# A minibinder against a Vibrio DNA-binding domain-containing protein

The target is a DNA-binding domain-containing protein from Vibrio, and the sequence used here may be just one domain of it.

Target sequence: MRLADLQQRFARALHYQASGERCDIVSDQFTADERMQIYRNNFVIGLSELLELSYPKTRLLLGEACFAQIARQHVLRVPLTQADVSSYGEGFETTLAQFPQVVEQVPCCREFVRFEWTIELCQLQ

Starting minibinder, 64 residues: MKDNEDFLDALADILYNPELSPEEFADKLLSLLRSVSPNAKVERIDDNSQRVVFEGEEFIFRRR

A model of the two together, with the target as the first chain:
Amino acid sequence: MRLADLQQRFARALHYQASGERCDIVSDQFTADERMQIYRNNFVIGLSELLELSYPKTRLLLGEACFAQIARQHVLRVPLTQADVSSYGEGFETTLAQFPQVVEQVPCCREFVRFEWTIELCQLQ
Amino acid sequence: MKDNEDFLDALADILYNPELSPEEFADKLLSLLRSVSPNAKVERIDDNSQRVVFEGEEFIFRRR
Repeated sequence: MRLADLQQRFARALHYQASGERCDIVSDQFTADERMQIYRNNFVIGLSELLELSYPKTRLLLGEACFAQIARQHVLRVPLTQADVSSYGEGFETTLAQFPQVVEQVPCCREFVRFEWTIELCQLQ
Repeated sequence: MKDNEDFLDALADILYNPELSPEEFADKLLSLLRSVSPNAKVERIDDNSQRVVFEGEEFIFRRR
């Protein structure tokens, strides 16, 4: 699938969270560049949330702030090239390795990330 | 899902429990892994490290 299709899916997910309320605010004053920046920010947020769903225990292990920084790095450096967004978290361990202070302070965190991803693929019941 | 969370919680408890002897660490790790993958293997490398084969992949869990 194309990037634009995934971005529309994420936009719908954000709208769904607000779908039970009346919308009295209309804003159409954004330029094309500003609309692209808003869209890009929502895309980054959506992919970061996918990483949070894929790695809830790594998130607890590293802490929310630390995890969020690593997740943002992953989204900025790893393009979404597959239609199946459920596999987007693959390779997160490689991004974590770019943070040597974290790797040094939390033993086995790289292996824990790989293992959590493996468990997710096995779909333990 | 809750089963995945329970498994990963148990894994973290094993990995980060300094009170486990090397043998207890290996035994608990193997028992946990085999509860979901019967072919899992655990081999002691040294007092703080275990080599794990799980679902066709190799991991090295090093406690400190």

The site is mostly helical. The target offers a hydrophobic patch of Phe112, Phe115 and Ile119, with the positively charged Lys57 and Arg114 nearby. The starting binder meets this surface with its first two helices and its second and third strands.

All structures and binding outcomes here are computed predictions, and none comes from an assay. Each trial makes one mutation in the best design so far and is compared with it, and only improvements are carried forward.

## Strand 3 and helix 1

Trial 1 makes Glu57→Pro in the binder's third strand, where the glutamate forms a salt bridge with target Arg114. It seems from the prediction that the variant binds less strongly than the starting design. No reliable binding arrangement emerges. Proline removes the charge and also suits a strand poorly, so either effect could be responsible.

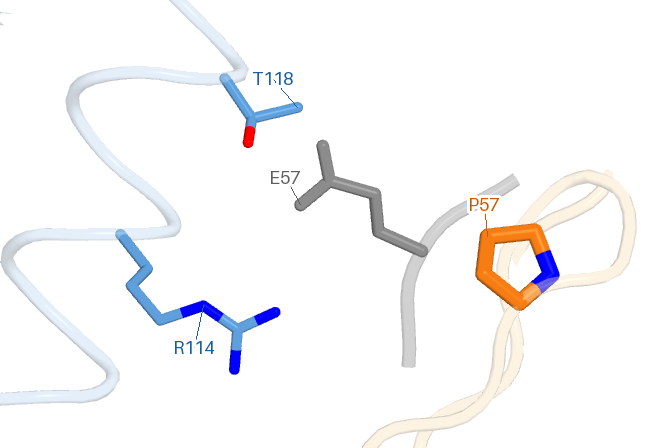
Glu57→Pro laid onto the earlier pose near target Arg114 and Thr118, with the old side chain gray, the new one orange and target residues blue. Dashes in these pictures mark polar contacts in a single prediction; the discussion ignores those that don't recur across predictions.

Trial 2 makes Phe7→Lys in helix 1, replacing a ring that rests against target Phe115 and Ile119. The computed verdict is beneficial, and Lys7 is kept. The lysine has no lasting contact with the target, but binder Leu8 now reaches target Phe115, and binder Asn4 touches and hydrogen-bonds to target Gln123. Binder Asn4 and Val36 both leave target Leu124. Removing the ring may let the helix settle more comfortably onto the patch.

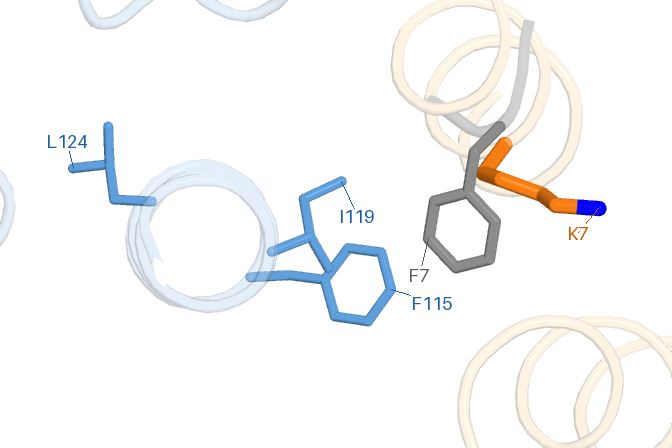
Phe7→Lys, with target Phe115, Ile119 and Leu124.

Trial 3 makes Glu57→Gly at the binder's salt bridge to target Arg114. With glycine, the modelled binder may well bind far less avidly than the best design so far. It cannot be placed on the target with confidence, probably because the charge pair is gone and the strand is more flexible.

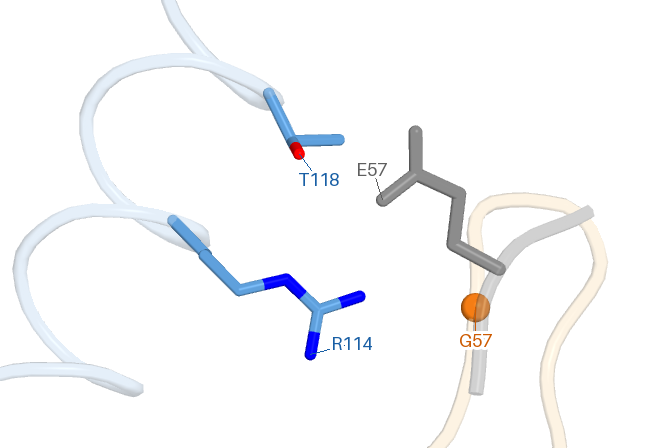
Glu57→Gly laid onto the earlier pose, with target Arg114 and Thr118.

## Helix 2 and the loop between strands 2 and 3

Trial 4 makes Val36→Met in helix 2, where the valine now lacks a consistent target partner. The variant seems to bind more strongly in the prediction, and Met36 joins Lys7 in the best design so far. The methionine reaches target Phe115, while binder Asp9 gains packing against target Lys57 and binder Phe59 against target Thr118. A longer, flexible hydrophobic chain plausibly fills a gap that valine cannot span.

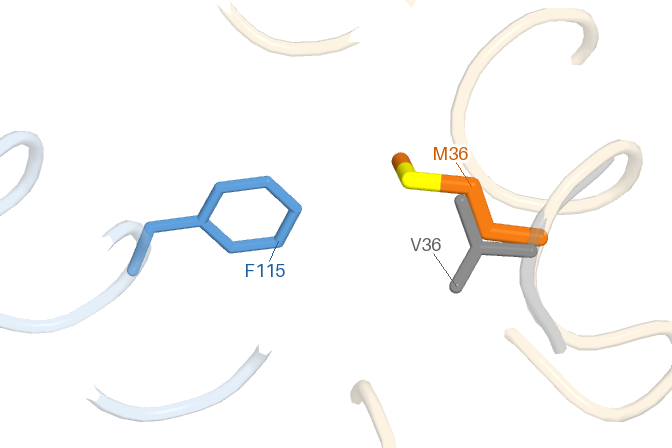
Val36→Met, with target Phe115.

Trial 5 makes Glu55→His at a binder loop position that lies against target Cys122. The predicted effect is inconsequential, so Glu55 stays. Histidine keeps the same contact, which suggests that a negative charge is not essential here.

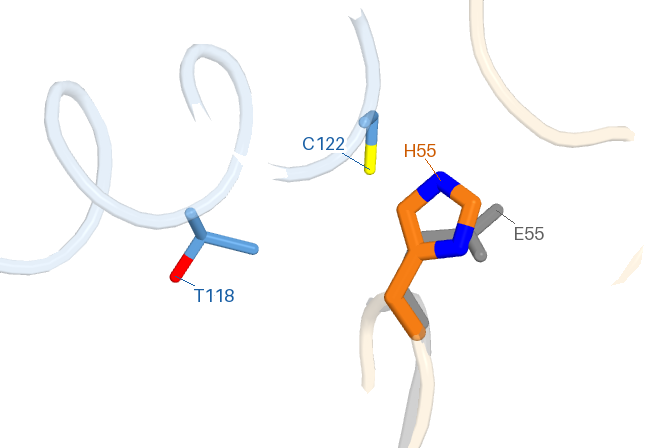
Glu55→His, with target Thr118 and Cys122.

Trial 6 makes Met36→Tyr, exchanging the binder methionine that touches target Phe115. With tyrosine, the binder is expected to bind far less avidly. The ring touches both Phe115 and Ile119 of the target, so the contacts alone do not explain the loss. A rigid, bulky ring may fit poorly where methionine can adapt.

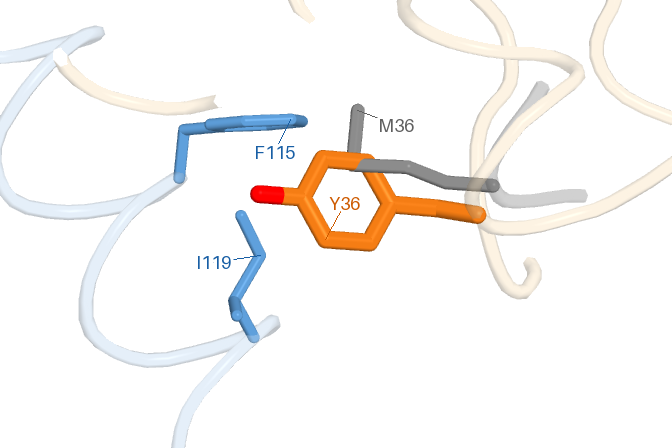
Met36→Tyr, with target Phe115 and Ile119.

## The hydrophobic patch and its charged neighbours

Trial 7 makes Glu5→Ile in helix 1, where the glutamate lies against target Lys57. It seems that predicted binding is far weaker than for the best design so far. The binder adopts a different pose, with Ile5 against target Glu49, Leu50 and Leu53. The new hydrophobic side chain may favor a competing, poorer arrangement, and losing an acid near Lys57 may contribute.

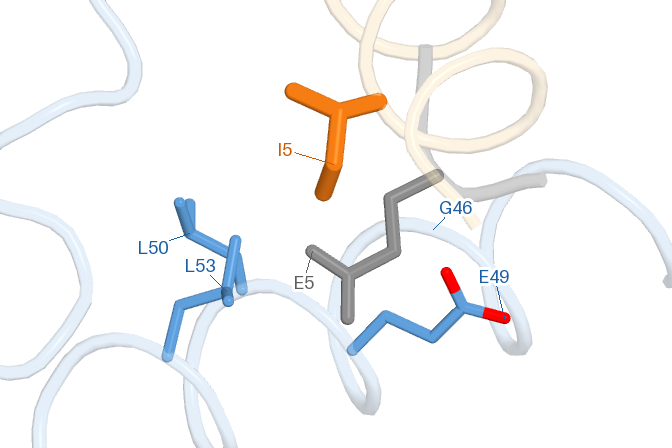
Glu5→Ile, with the old binder laid onto the new pose near target Gly46, Glu49, Leu50 and Leu53.

Trial 8 makes Phe59→Trp in strand 3, whose phenyl ring contacts target Arg114, Phe115 and Thr118. The computed verdict is strongly detrimental. The complex has no dependable geometry, perhaps because the larger indole overfills a space that suits phenylalanine.

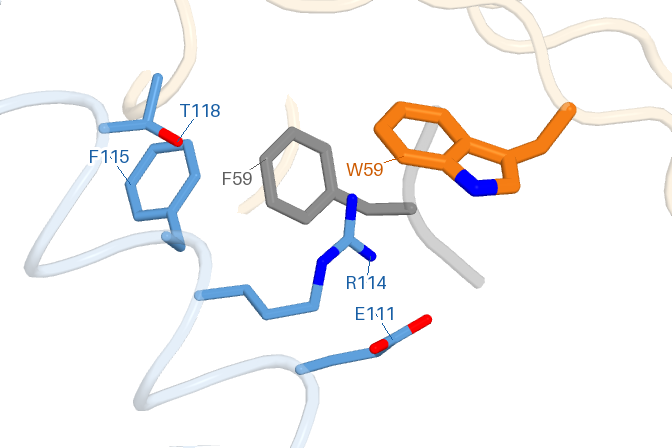
Phe59→Trp laid onto the earlier pose, with target Glu111, Arg114, Phe115 and Thr118.

Trial 9 makes Leu33→Met in helix 2, another contact with target Phe115. With this mutation, the modelled binder may well hold the target far less avidly. Its placement becomes uncertain. Both residues are hydrophobic and similar in size, so leucine's branched shape may be what matters, either at the interface or within the binder's own core.

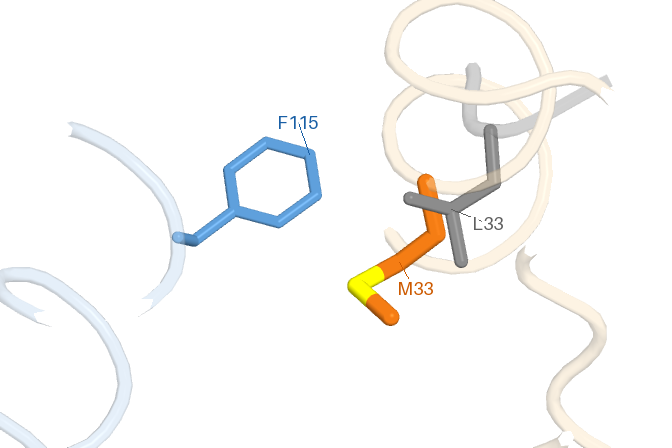
Leu33→Met laid onto the earlier pose, with target Phe115.

Trial 10 makes Glu57→Leu, returning to the binder's partner for target Arg114. The variant appears, by prediction, to bind far less strongly. No convincing complex is found. Leucine is well tolerated in strands, unlike proline and glycine, so the lost salt bridge is the simplest explanation common to all three.

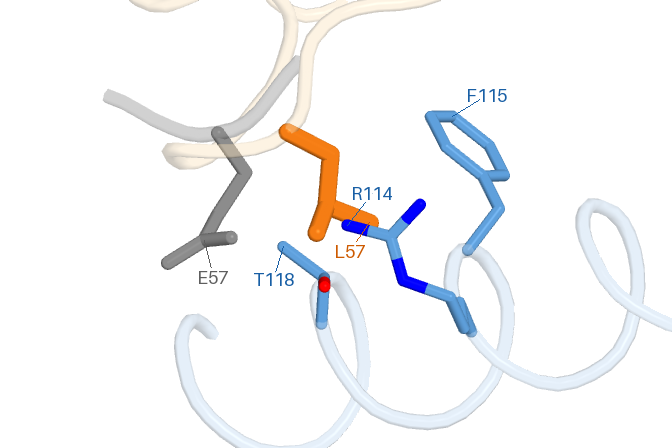
Glu57→Leu laid onto the earlier pose, with target Arg114, Phe115 and Thr118.

Trial 11 makes Asp9→Asn in helix 1, where the aspartate rests against target Lys57 and forms a salt bridge with it. The predicted verdict is severely detrimental. The binder's position is no longer well defined. Asparagine nearly preserves the shape while removing the charge, which points to the ion pair as the important feature.

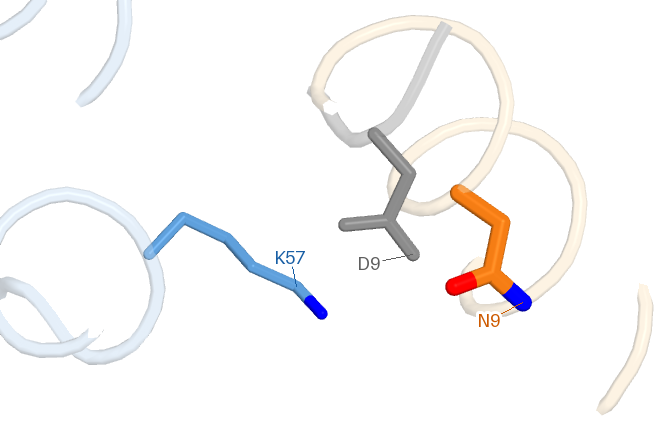
Asp9→Asn laid onto the earlier pose, with target Lys57.

Trial 12 makes Phe54→Glu in strand 2, replacing a ring that meets target Phe115, Thr118 and Ile119. With glutamate, the binder is expected to bind much less avidly. No trustworthy pose results. The mutation probably both removes hydrophobic packing and puts a carboxylate where shedding water is costly.

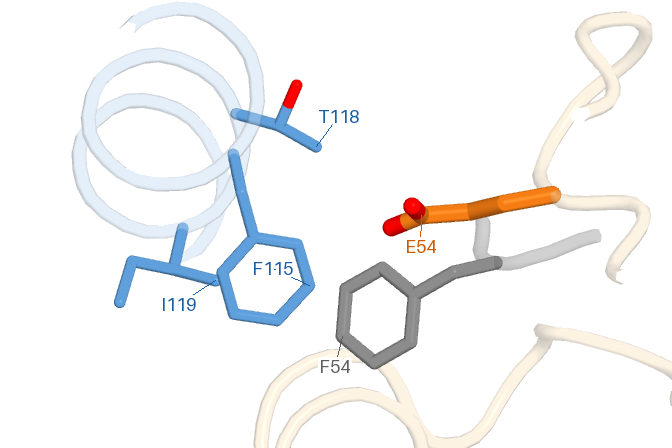
Phe54→Glu laid onto the earlier pose, with target Phe115, Thr118 and Ile119.

## The amino terminus and the rim of the interface

Trial 13 makes Met1→Ser at the binder's amino terminus, which has no persistent target contact. It seems from the computation that the variant binds more strongly, and Ser1 is carried forward with Lys7 and Met36. The serine only grazes target Glu120, which hardly explains the gain. A small polar residue may simply suit an exposed position just before helix 1.

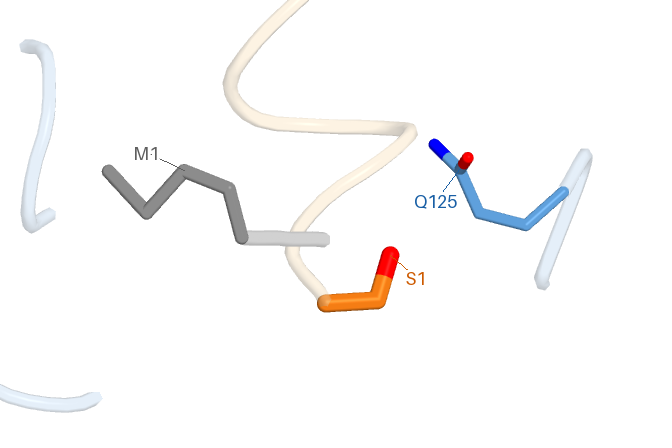
Met1→Ser, with the old binder laid onto the new pose near target Gln125.

Trial 14 makes Glu57→Pro in this updated binder, where the glutamate still pairs with target Arg114. The computed verdict is strongly detrimental. Again the binder cannot be reliably positioned, suggesting that the retained mutations do not make up for the missing salt bridge or a distorted strand.

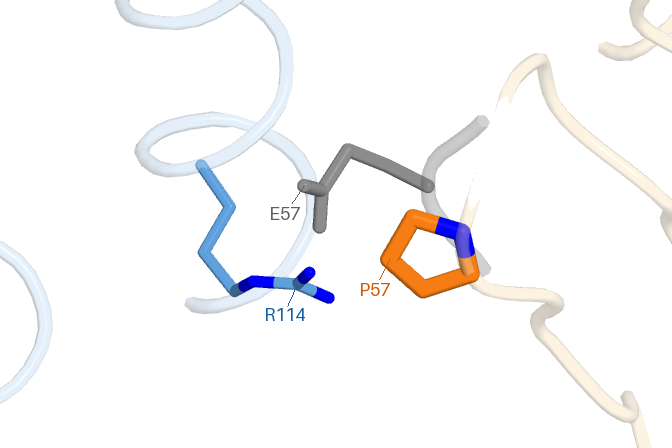
Glu57→Pro laid onto the earlier pose, with target Arg114.

Trial 15 makes Ser37→Asp in the loop after helix 2, where the serine has no regular target partner. With aspartate, the modelled binder may well bind far less avidly. Asp37 makes no lasting contact either, but binder Asn4 loses a hydrogen bond to the backbone of target Ile119. Binder Phe54 and Phe59 part from target Ile119 and Thr118 respectively, while binder Glu55 gains contact with Thr118. The effect looks indirect, perhaps a change in the loop that shifts how the binder sits.

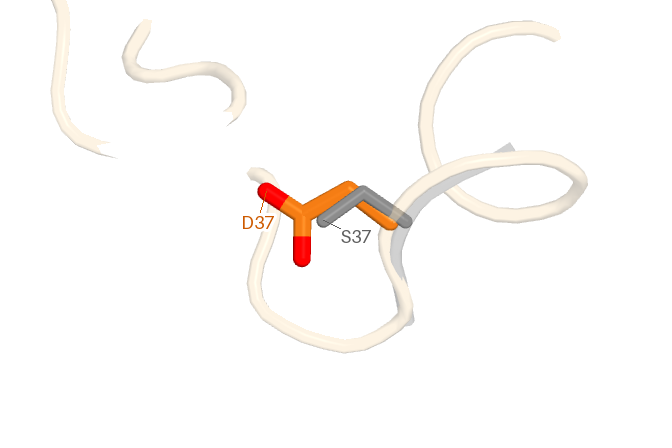
Ser37→Asp, with the old binder laid onto the new pose and no target residue close enough to draw.

Trial 16 makes Asp9→Phe at the binder's salt bridge to target Lys57. Predicted binding seems far weaker than for the best design so far. The ring lies against target Lys57 and Leu60, but the ion pair is gone. Binder Asn4 and Phe54 lose their hydrogen bond and packing, respectively, with target Ile119, and binder Ile60 loses a backbone hydrogen bond to target Glu111. Together with the asparagine result, this suggests that neither similar shape nor added packing replaces the charge.

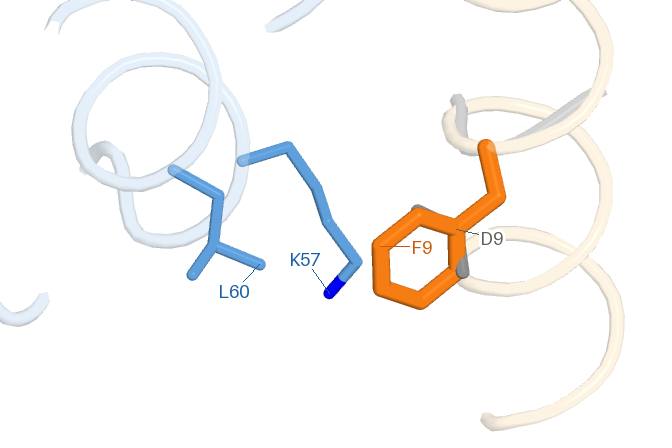
Asp9→Phe, with target Lys57 and Leu60.

Trial 17 makes Glu55→Ser in the binder loop beside target Cys122. The predicted verdict is detrimental. Serine only brushes target Thr118 and Cys122. Binder Tyr16 gains contact with target Leu6, but binder Asp9 loses its packing against target Lys57, and binder Ile60 its backbone hydrogen bond to target Glu111. Since histidine is tolerated here, reach probably matters more than charge.

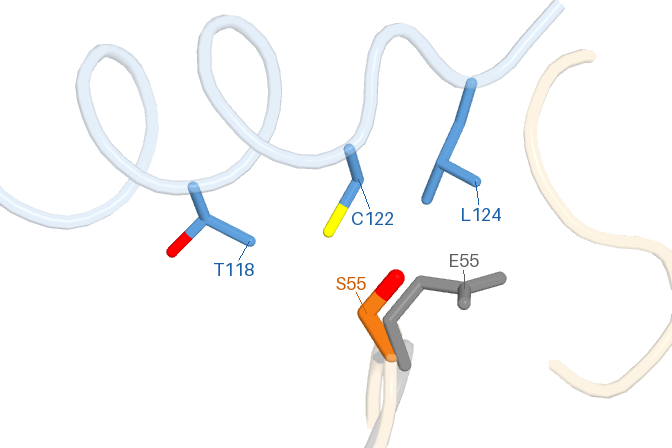
Glu55→Ser, with the old binder laid onto the new pose near target Thr118, Cys122 and Leu124.

## Along helix 1

Trial 18 makes Asp3→Asn at a binder position with no sustained target contact. With asparagine, the modelled binder may well bind just as before, and Asp3 stays. The new residue also has no stable partner. The contrast with the same exchange at position 9 suggests that this charge is dispensable because it pairs with nothing on the target.

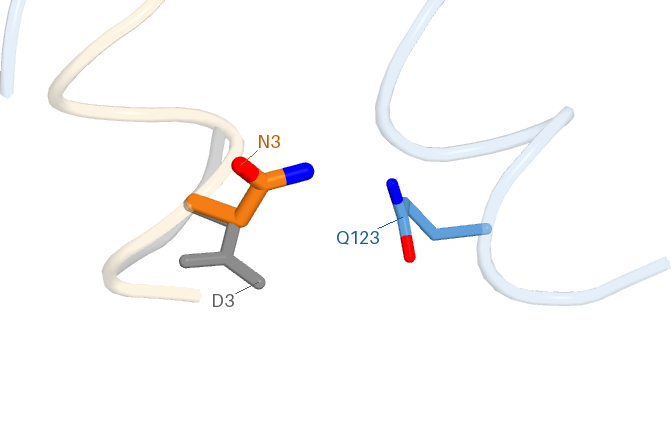
Asp3→Asn, with the old binder laid onto the new pose near target Gln123.

Trial 19 makes Leu8→His, where the binder leucine sits among target Lys57, Phe112, Phe115, Glu116 and Ile119. It seems from the prediction that the variant binds far less strongly. The bound arrangement becomes uncertain, likely because a flat, polar imidazole is a poor substitute for leucine against the hydrophobic patch.

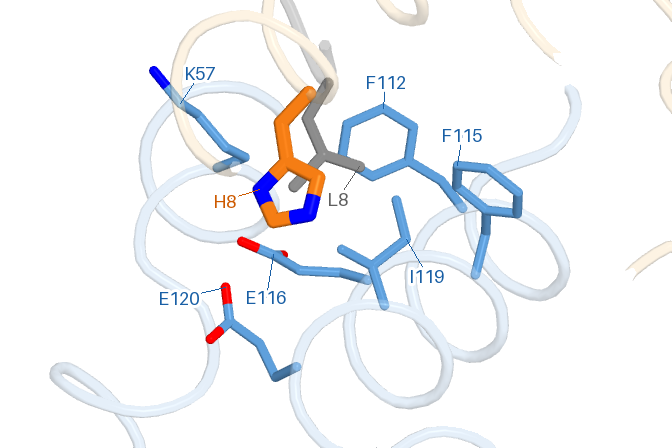
Leu8→His, with target Lys57, Phe112, Phe115, Glu116, Ile119 and Glu120.

## The whole interface

The best design overall carries Met1→Ser, Phe7→Lys and Val36→Met. It is predicted to bind far better than the starting design, and its interface is modelled with confidence.

Final sequence: SKDNEDKLDALADILYNPELSPEEFADKLLSLLRSMSPNAKVERIDDNSQRVVFEGEEFIFRRR

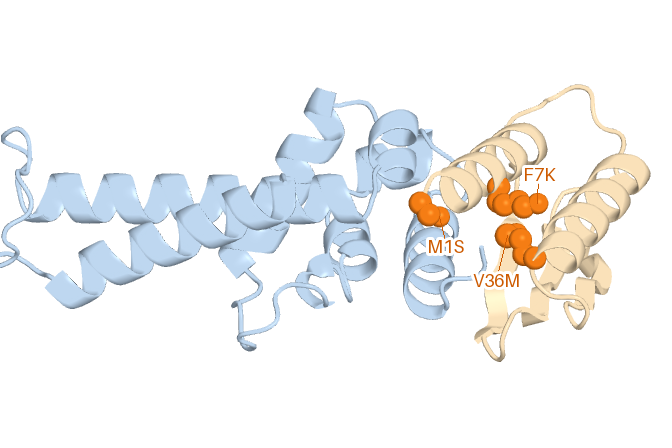
The final complex, with the target pale blue, the binder pale orange and the side chains that differ from the start as orange spheres.

The predictions favor a closely fitted hydrophobic cluster around target Phe115. In the binder, that means leucine at positions 8 and 33, phenylalanine at 54 and 59, and flexible methionine at 36. They also favor two acidic anchors, binder Asp9 for target Lys57 and binder Glu57 for target Arg114.

Other modelled contacts are not tested by mutation. Binder Leu11 and Phe61 join the cluster, binder Asn4 and Tyr16 hydrogen-bond to the target backbone at Ile119 and Pro107, and binder Glu58 and Ile60 make backbone hydrogen bonds to target Arg114 and Glu111.

Elsewhere in the binder, the predictions prefer serine to methionine at position 1, glutamate to isoleucine at 5, and lysine to phenylalanine at 7, along with a residue at 55 long enough to reach target Cys122. They argue against removing either anchor's charge, putting polar groups or larger rings into the cluster, exchanging Leu33 for methionine, or placing aspartate at 37. Added hydrophobic surface appears to help predicted binding only where its shape fits the target.